# Shaping a nanobody against RBBP9

The target is the hydrolase RBBP9: MTQFVIVPGNGGGDVESSNWYAWARDKLKELPGVEVTLTNMPDPVLARKSVWVPFMHEKLHCSENTVIIGHSSGAEAAMRYTEKYKVKGIILVSACFTDLGSETEKVSGYYDDPWLWEEIKSNTDFIIQFGSEDDPFISFKSEQCVVAENLQSDFRKFSDRGHFMSSTFPELINTIKDLNNI

The starting nanobody, numbered sequentially and not by an antibody scheme, is: EVQLVESGGGLVQPGGSLRLSCAASGFTFSSSYIIHWVRRAPGKGEELVARIYPPTDYTYYADSVKGRFTISADISKNTAYLQMNSLRVEDTAVYYCARSDIFGFDYGPGIYADHWGQGTLVTVSS

Structure prediction before any mutation:
């Protein structure tokens, strides 16, 4: 049985009404033999690494059978989790690797240590990354492409999806349906 | 110390216009922060009105104000604005300016801002 865990962006409000999260959960639940976890995260504004990564392990029960779908701050949480723990896969949406000059991000803890790109790659069977050239918040070239290069991710590029905040995300579902052993 | 100070509220007739200002100090609009206008009508909860990410002028509007309200920012003055046209009685509210991290941007009504202004009252009445 494959578990999907959707890790939202920080500060986005109730996951049931934010972005594509609940829609994606419902679509993924239609797949045979899957379990889907979508819950409001603790510490939702700061999204501190010291809170989110242990919560994913201990309360959301992420394991070697888990595919983590991380959006924005959730992408950084997925990457830091995967430095420490084996998972089945990670899917990153609108990922960055620096604090972007934000005081809130500087104190989150995700950027205090060097990224262990080789450890991340060794702890997952696949890395899929969704990014859009017109993301108004996270530079495509200086952030998203750099993440993709370091992780050697299967990078799905768009030109018109902004920060992936629409109420649906069909390409995510279609990509997952094409995966083996899900 | 981060501060947000709203001004420009007042009494206006239906169909009229007002321009609200939000002067910021303790941080600059060239930084990676989103500025929100949020309103609270009497006896109601908070409603997102509009958002702007000043470095790229990326904006969002609630459906209830699209086409009538315009958010803007002047980085050189460290001030955000809300131009409110074609005002209706249901626009009567206290309007707040708020700041959040760039990841706080979404299409939903939830706002997880780290700093709020004190608000400015807008009354739309005959």
């Amino acid at each position: 049985m494959t578990q999907f865990v959707i890790v939202p962006g920080n500060g986005g409000g109730d996951v049931e009404s934010s972005n594509w999260y609940a829609w994606a959960r419902d679509k993924l639940k239609e797949l045979p033999g899957v379990e889907v976890t979508l819950t409001n995260m603790p510490d939702p504004v700061l999204a501190r690494k010291s809170v989110w990564v242990p919560f994913m392990h201990e309360k959301l029960h992420c394991s070697e059978n888990t595919v983590i779908i991380g959006h924005s701050s959730g992408a950084e949480a997925a990457m830091r989790y995967t430095e420490k723990y084996k998972v089945k896969g990670i899917i990153l949406v609108s990922a960055c690797f620096t604090d972007l000059g934000s005081e809130t991000e500087k104190v989150s803890g995700y950027y205090d240590d060097p990224w262990l790109w080789e450890e991340i790659k060794s702890n997952t069977d696949f890395i899929i990354q969704f990014g859009s050239e017109d993301d108004p918040f996270i530079s495509f070239k200086s952030e998203q492409c750099v993440v993709a290069e370091n992780l050697q991710s299967d990078f799905r590029k768009f030109s018109d999806r902004g920060h992936f905040m629409s109420s649906t995300f069909p390409e995510l579902i279609n990509t997952i349906k094409d995966l083996n052993n899900i | 110390e981060v501060q947000l100070v709203e001004s420009g509220g007042g009494l206006v007739q239906p169909g009229g216009s007002l321009r609200l200002s939000c002067a910021a100090s303790g941080f600059t609009f060239s930084s990676s922060y989103i500025i929100h206008w949020v309103r609270r009508a009497p006896g109601k909860g908070e409603e997102l009105v509009a958002r702007i990410y000043p470095p790229t002028d990326y904006t969002y509007y609630a459906d209830s104000v699209k086409g009538r309200f315009t958010i803007s920012a002047d980085i050189s003055k460290n001030t955000a604005y809300l131009q409110m046209n074609s005002l209706r009685v249901e626009d009567t509210a206290v309007y707040y300016c708020a700041r959040s991290d760039i990841f706080g941007f979404d299409y939903g009504p939830g706002i997880y801002a780290d700093h709020w202004g004190q608000g400015t009252l807008v009354t739309v009445s005959s």

Every structure here, and every gain, loss or tie in binding, is a computational estimate and not a measurement.

## CDR3 and its surroundings

Should the binder keep or toss D106G? Either will do, since predicted binding is about the same. D106, in CDR3, only grazes target G11, G12, N19 and M165, and glycine still brushes G12 and N19, so the acid seems to contribute little. The starting design remains the reference, the best so far, which changes only when a candidate beats it.

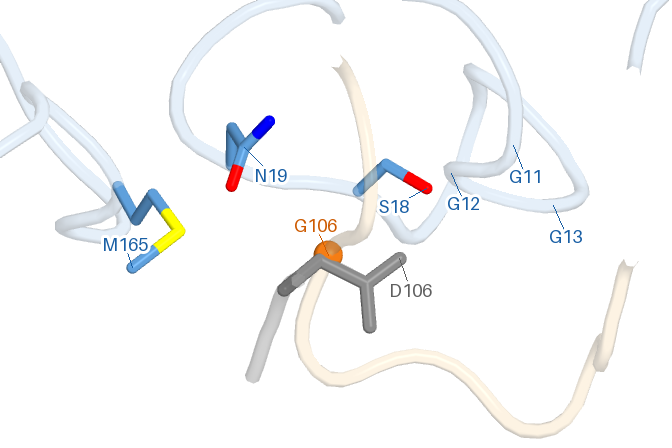
D106G near target G11, G12, N19 and M165, with the old side chain gray, the new residue orange and the target blue. In every panel, a dashed line is a polar contact in that particular model; the text goes by what most predictions agree on, which may be fewer bonds.

How would F103N change the binder's engagement with the target? Modelled engagement stays level. The CDR3 phenylalanine rests against target N10, L100, E105 and I138. Asparagine reaches only N10 and E105 but hydrogen-bonds to the latter, which may offset the lost nonpolar contact.

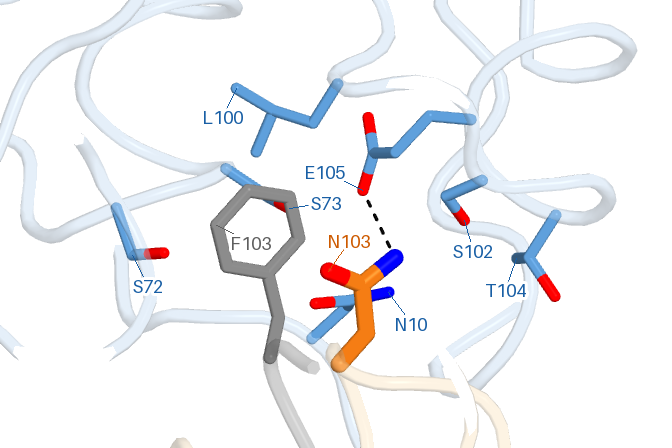
F103N among target N10, S73, L100 and E105.

Is binding preserved, improved or reduced following D106F with G110F? It is predicted to be preserved. Within CDR3, F110 finds target G13, while F106 merely skims target M165 and binder F105 loses its contact with that methionine. Gains and losses may cancel.

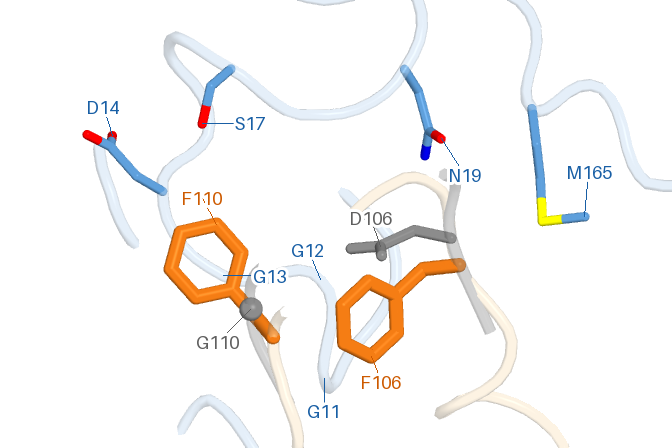
D106F and G110F beside target G11, G12, G13 and M165.

If the reference acquired S32F and F103N, which way would binding move? Downward, the prediction says, and the candidate cannot be placed reliably on the target. In the reference, S32 of CDR1 hydrogen-bonds to the backbone of target L100, which a phenylalanine side chain cannot do. Since F103N alone is neutral, suspicion falls on S32F or the combination.

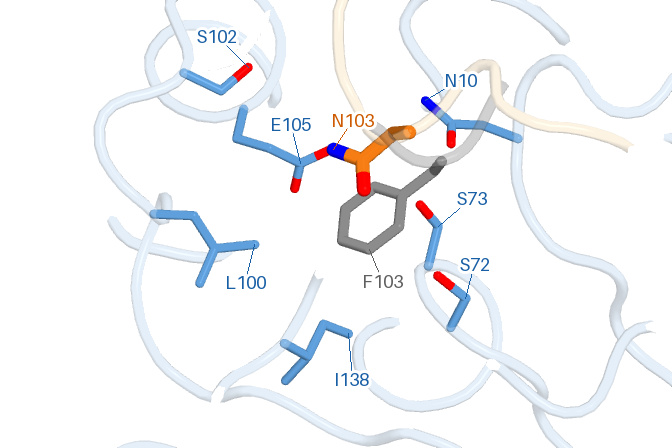
F103N with target N10, L100, E105 and I138.

Is the pair F105W and D106F one to keep or toss? Keep it: predicted binding improves, and both replacements enter the reference. W105 stays against target F137 but gives up M165, while F106 settles against target F137, H163 and M165. An aromatic ring plausibly suits this largely nonpolar patch better than an acid. Yet D106F brings no gain alongside G110F, so it may need the tryptophan, and neither replacement earns the credit alone.

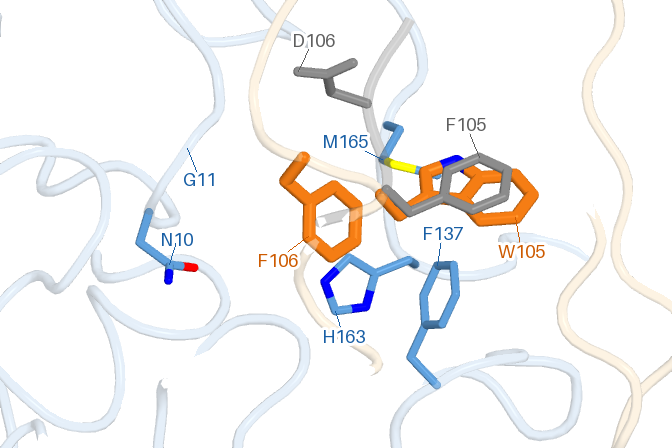
F105W and D106F by target F137, H163 and M165, with the old binder laid onto the new pose.

## Around target F137 and the interface rim

What would Y53G do to engagement? It weakens it in the model. This CDR2 tyrosine lies against target P136 and F137, and glycine holds neither. The binder shifts, making some new contacts but losing the hydrogen bonds from its S32 and T56 to the target backbone. The ring probably helps seat the whole nanobody.

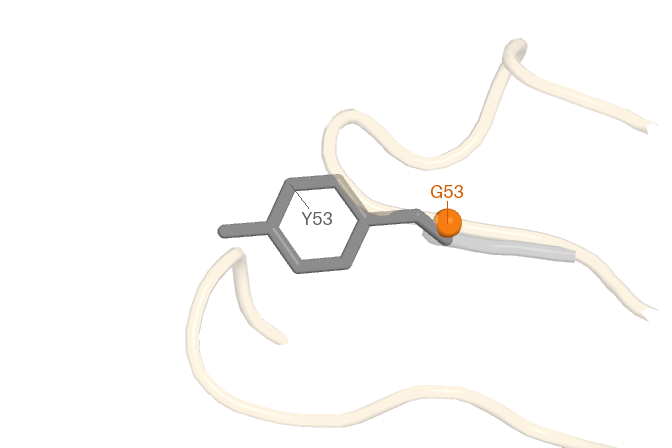
Y53G, with the old binder laid onto the new pose.

Do I34V and Y107G together preserve, improve or reduce binding? They improve predicted binding, and both are carried forward. In CDR1, valine gives up a faint contact with target F137. In CDR3, glycine sheds the tyrosine's packing against target G11 and V45 but retains the backbone-to-backbone hydrogen bond with G11, and binder Y112 now meets G11. Less bulk may let the loop settle, though the two replacements are not tested separately.

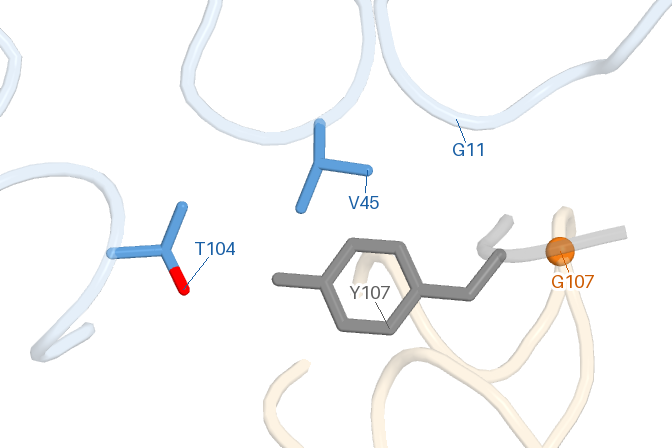
Y107G near target G11, V45 and T104.

Suppose the reference took on P109N: where would binding go? Most likely down, by the computation. Neither residue at this CDR3 position has a lasting target contact, but the pose moves. Binder Y33 gains contacts, while binder D101 loses its hydrogen bonds to target S102 and T104. Proline restricts the backbone, so it may help by shaping the loop.

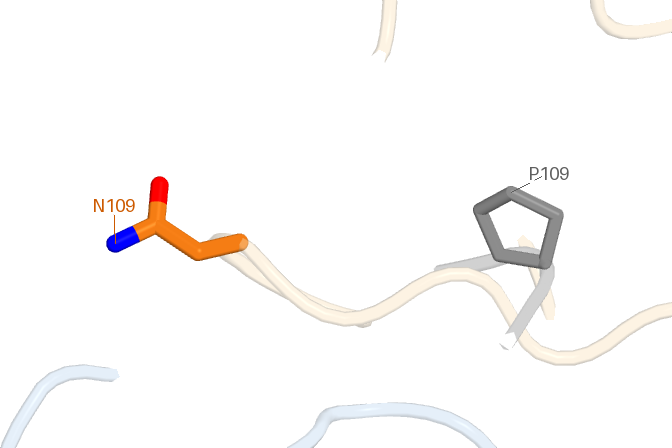
P109N, with the old binder superposed on the new pose.

Keep or toss T28S, as far as binding goes? Keep; computed binding improves, and serine joins the reference. This CDR1 replacement removes a methyl group, but neither residue steadily touches the target, so the contacts do not explain the gain.

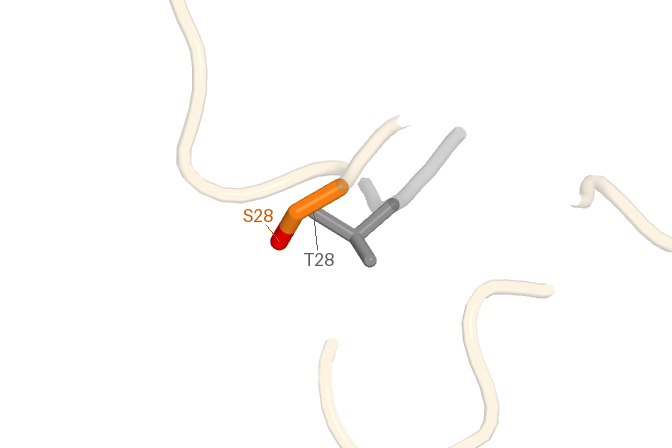
T28S, with no target residue near enough to draw.

How would engagement respond to I102L? It is predicted to weaken. Both CDR3 side chains lean on target F137, so the contacts show no clear cause. Isoleucine branches closer to the backbone than leucine, and that shape may fit better here.

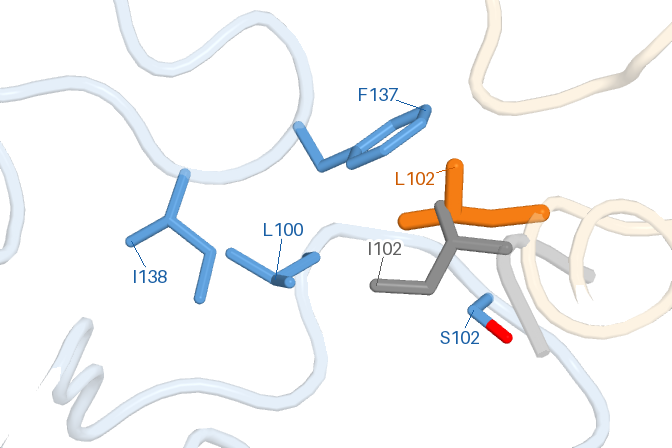
I102L beside target L100, S102, F137 and I138.

## Target L100 to E105 and the N10 loop

Is binding preserved, improved or reduced after Y33D? Greatly reduced, according to the prediction. In the current reference, Y33 of CDR1 sits against target S102 and hydrogen-bonds to the backbone of target E103. The shorter aspartate does neither, and its charge may be unwelcome near the target's acidic E103.

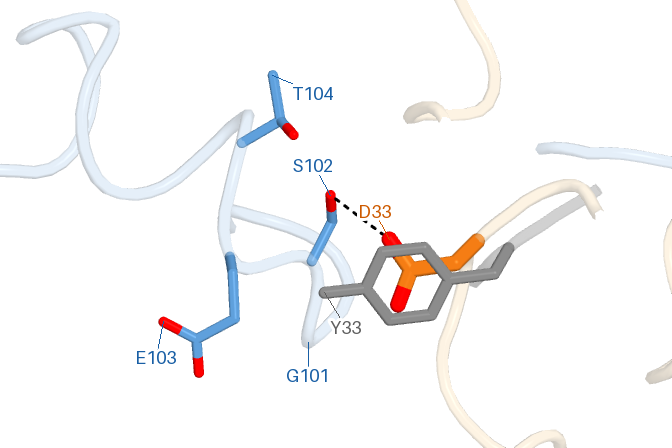
Y33D facing target S102, E103 and T104.

Were the reference to acquire Y33F, which direction would binding take? The expected direction is downward. Phenylalanine lacks only the hydroxyl, yet both the hydrogen bond to target E103 and the packing against target S102 disappear. The hydroxyl appears to hold the ring in place.

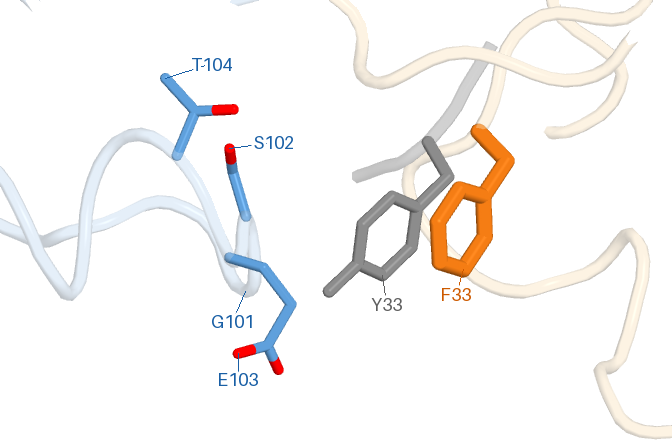
Y33F alongside target G101, S102 and E103.

Would you keep or toss F106Y with I111N? Toss it, as predicted binding worsens sharply. Y106 leaves target F137 and H163 and lies against target G9, G11, G12 and M165. Further along CDR3, N111 scarcely reaches target V45, which isoleucine covers. Both replacements add polarity at largely nonpolar contacts, and either could be responsible.

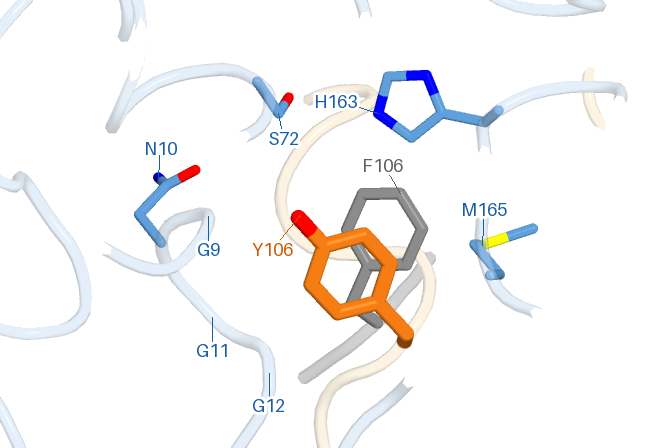
F106Y among target G9, G11, G12, H163 and M165.

How would F103Y alter engagement? It strengthens modelled engagement, and this candidate becomes the reference. Phenylalanine contacts target N10, S73 and E105. Tyrosine packs against target N10, T104 and E105 and hydrogen-bonds to S73 and E105. Binder D101 and Y112 also gain bonds to the target backbone. Asparagine, neutral on an earlier reference, offers polarity without a ring, which suggests that this site rewards having both.

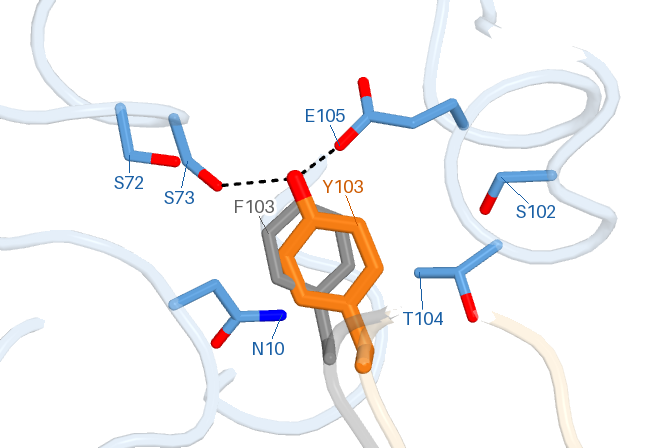
F103Y with target N10, S73, T104 and E105.

Following Y58S and D101L, is binding preserved, improved or reduced? It is predicted to fall steeply, and no dependable pose emerges. Serine removes the CDR2 ring that covers target P136 and F137, while leucine in CDR3 cannot reproduce the aspartate's hydrogen bonds to target S102 and T104. Either loss, or both, could unseat the binder.

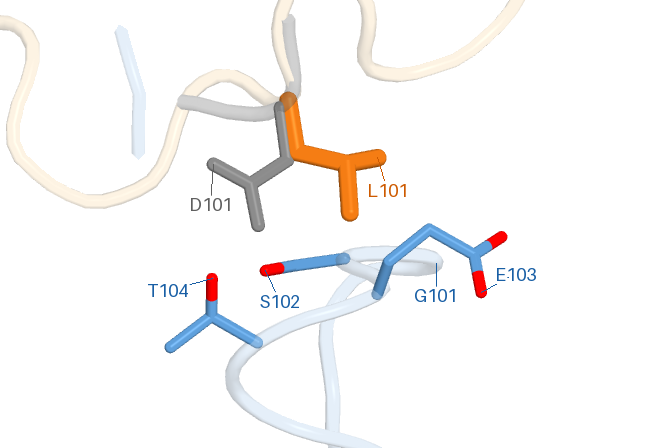
D101L near target S102 and T104, with the candidate laid onto the reference's pose.

If S32G and Y33F entered the reference, where would binding head? Far downward, in the model. Glycine loses the serine's hydrogen bond to the backbone of target L100. Y33 only brushes target E103 in this reference, and F33 has no stable contact. Binder Y103 and Y112 also lose hydrogen bonds, to target S73 and P44 respectively. Y33F alone costs less on an earlier reference, so S32G may add to the damage.

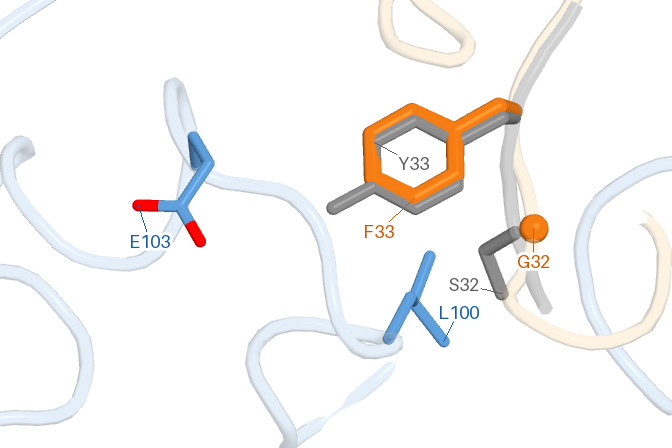
S32G and Y33F next to target L100 and E103.

## The whole interface

The best design carries T28S, I34V, F103Y, F105W, D106F and Y107G. It is predicted to bind far better than the start, with a confidently modelled interface.

Its sequence is: EVQLVESGGGLVQPGGSLRLSCAASGFSFSSSYVIHWVRRAPGKGEELVARIYPPTDYTYYADSVKGRFTISADISKNTAYLQMNSLRVEDTAVYYCARSDIYGWFGGPGIYADHWGQGTLVTVSS

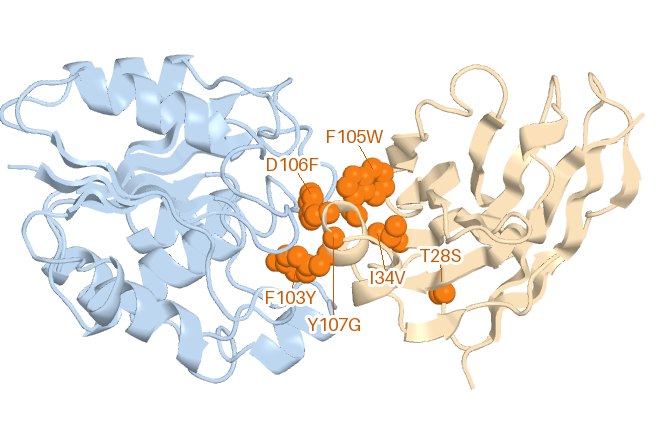
The final complex, with the target pale blue, the binder pale orange and the side chains that differ from the start as orange spheres.

The predictions favor aromatic and nonpolar cover for target P136, F137, H163 and M165, supplied by binder Y53, Y58, I102, W105 and F106, with binder T56 bonding to the P136 backbone. Along target L100 to E105, they favor hydrogen-bonding side chains: serine at binder position 32, tyrosine at 33, aspartate at 101 and a tyrosine at 103 that also reaches target S73. Near target G11 and V45, the backbone of binder G107 appears sufficient, supported by nonpolar I111 and the ring and hydrogen bonds of Y112.

They disfavor removing the ring at binder position 53 or the hydroxyl at 33, and especially placing an acid at 33. Combinations that replace S32, make 106 and 111 more polar, or remove Y58 and D101 also fare poorly. Even the conservative I102L and the noncontacting P109N carry a predicted cost, so side-chain and loop shape deserve as much care as direct contacts.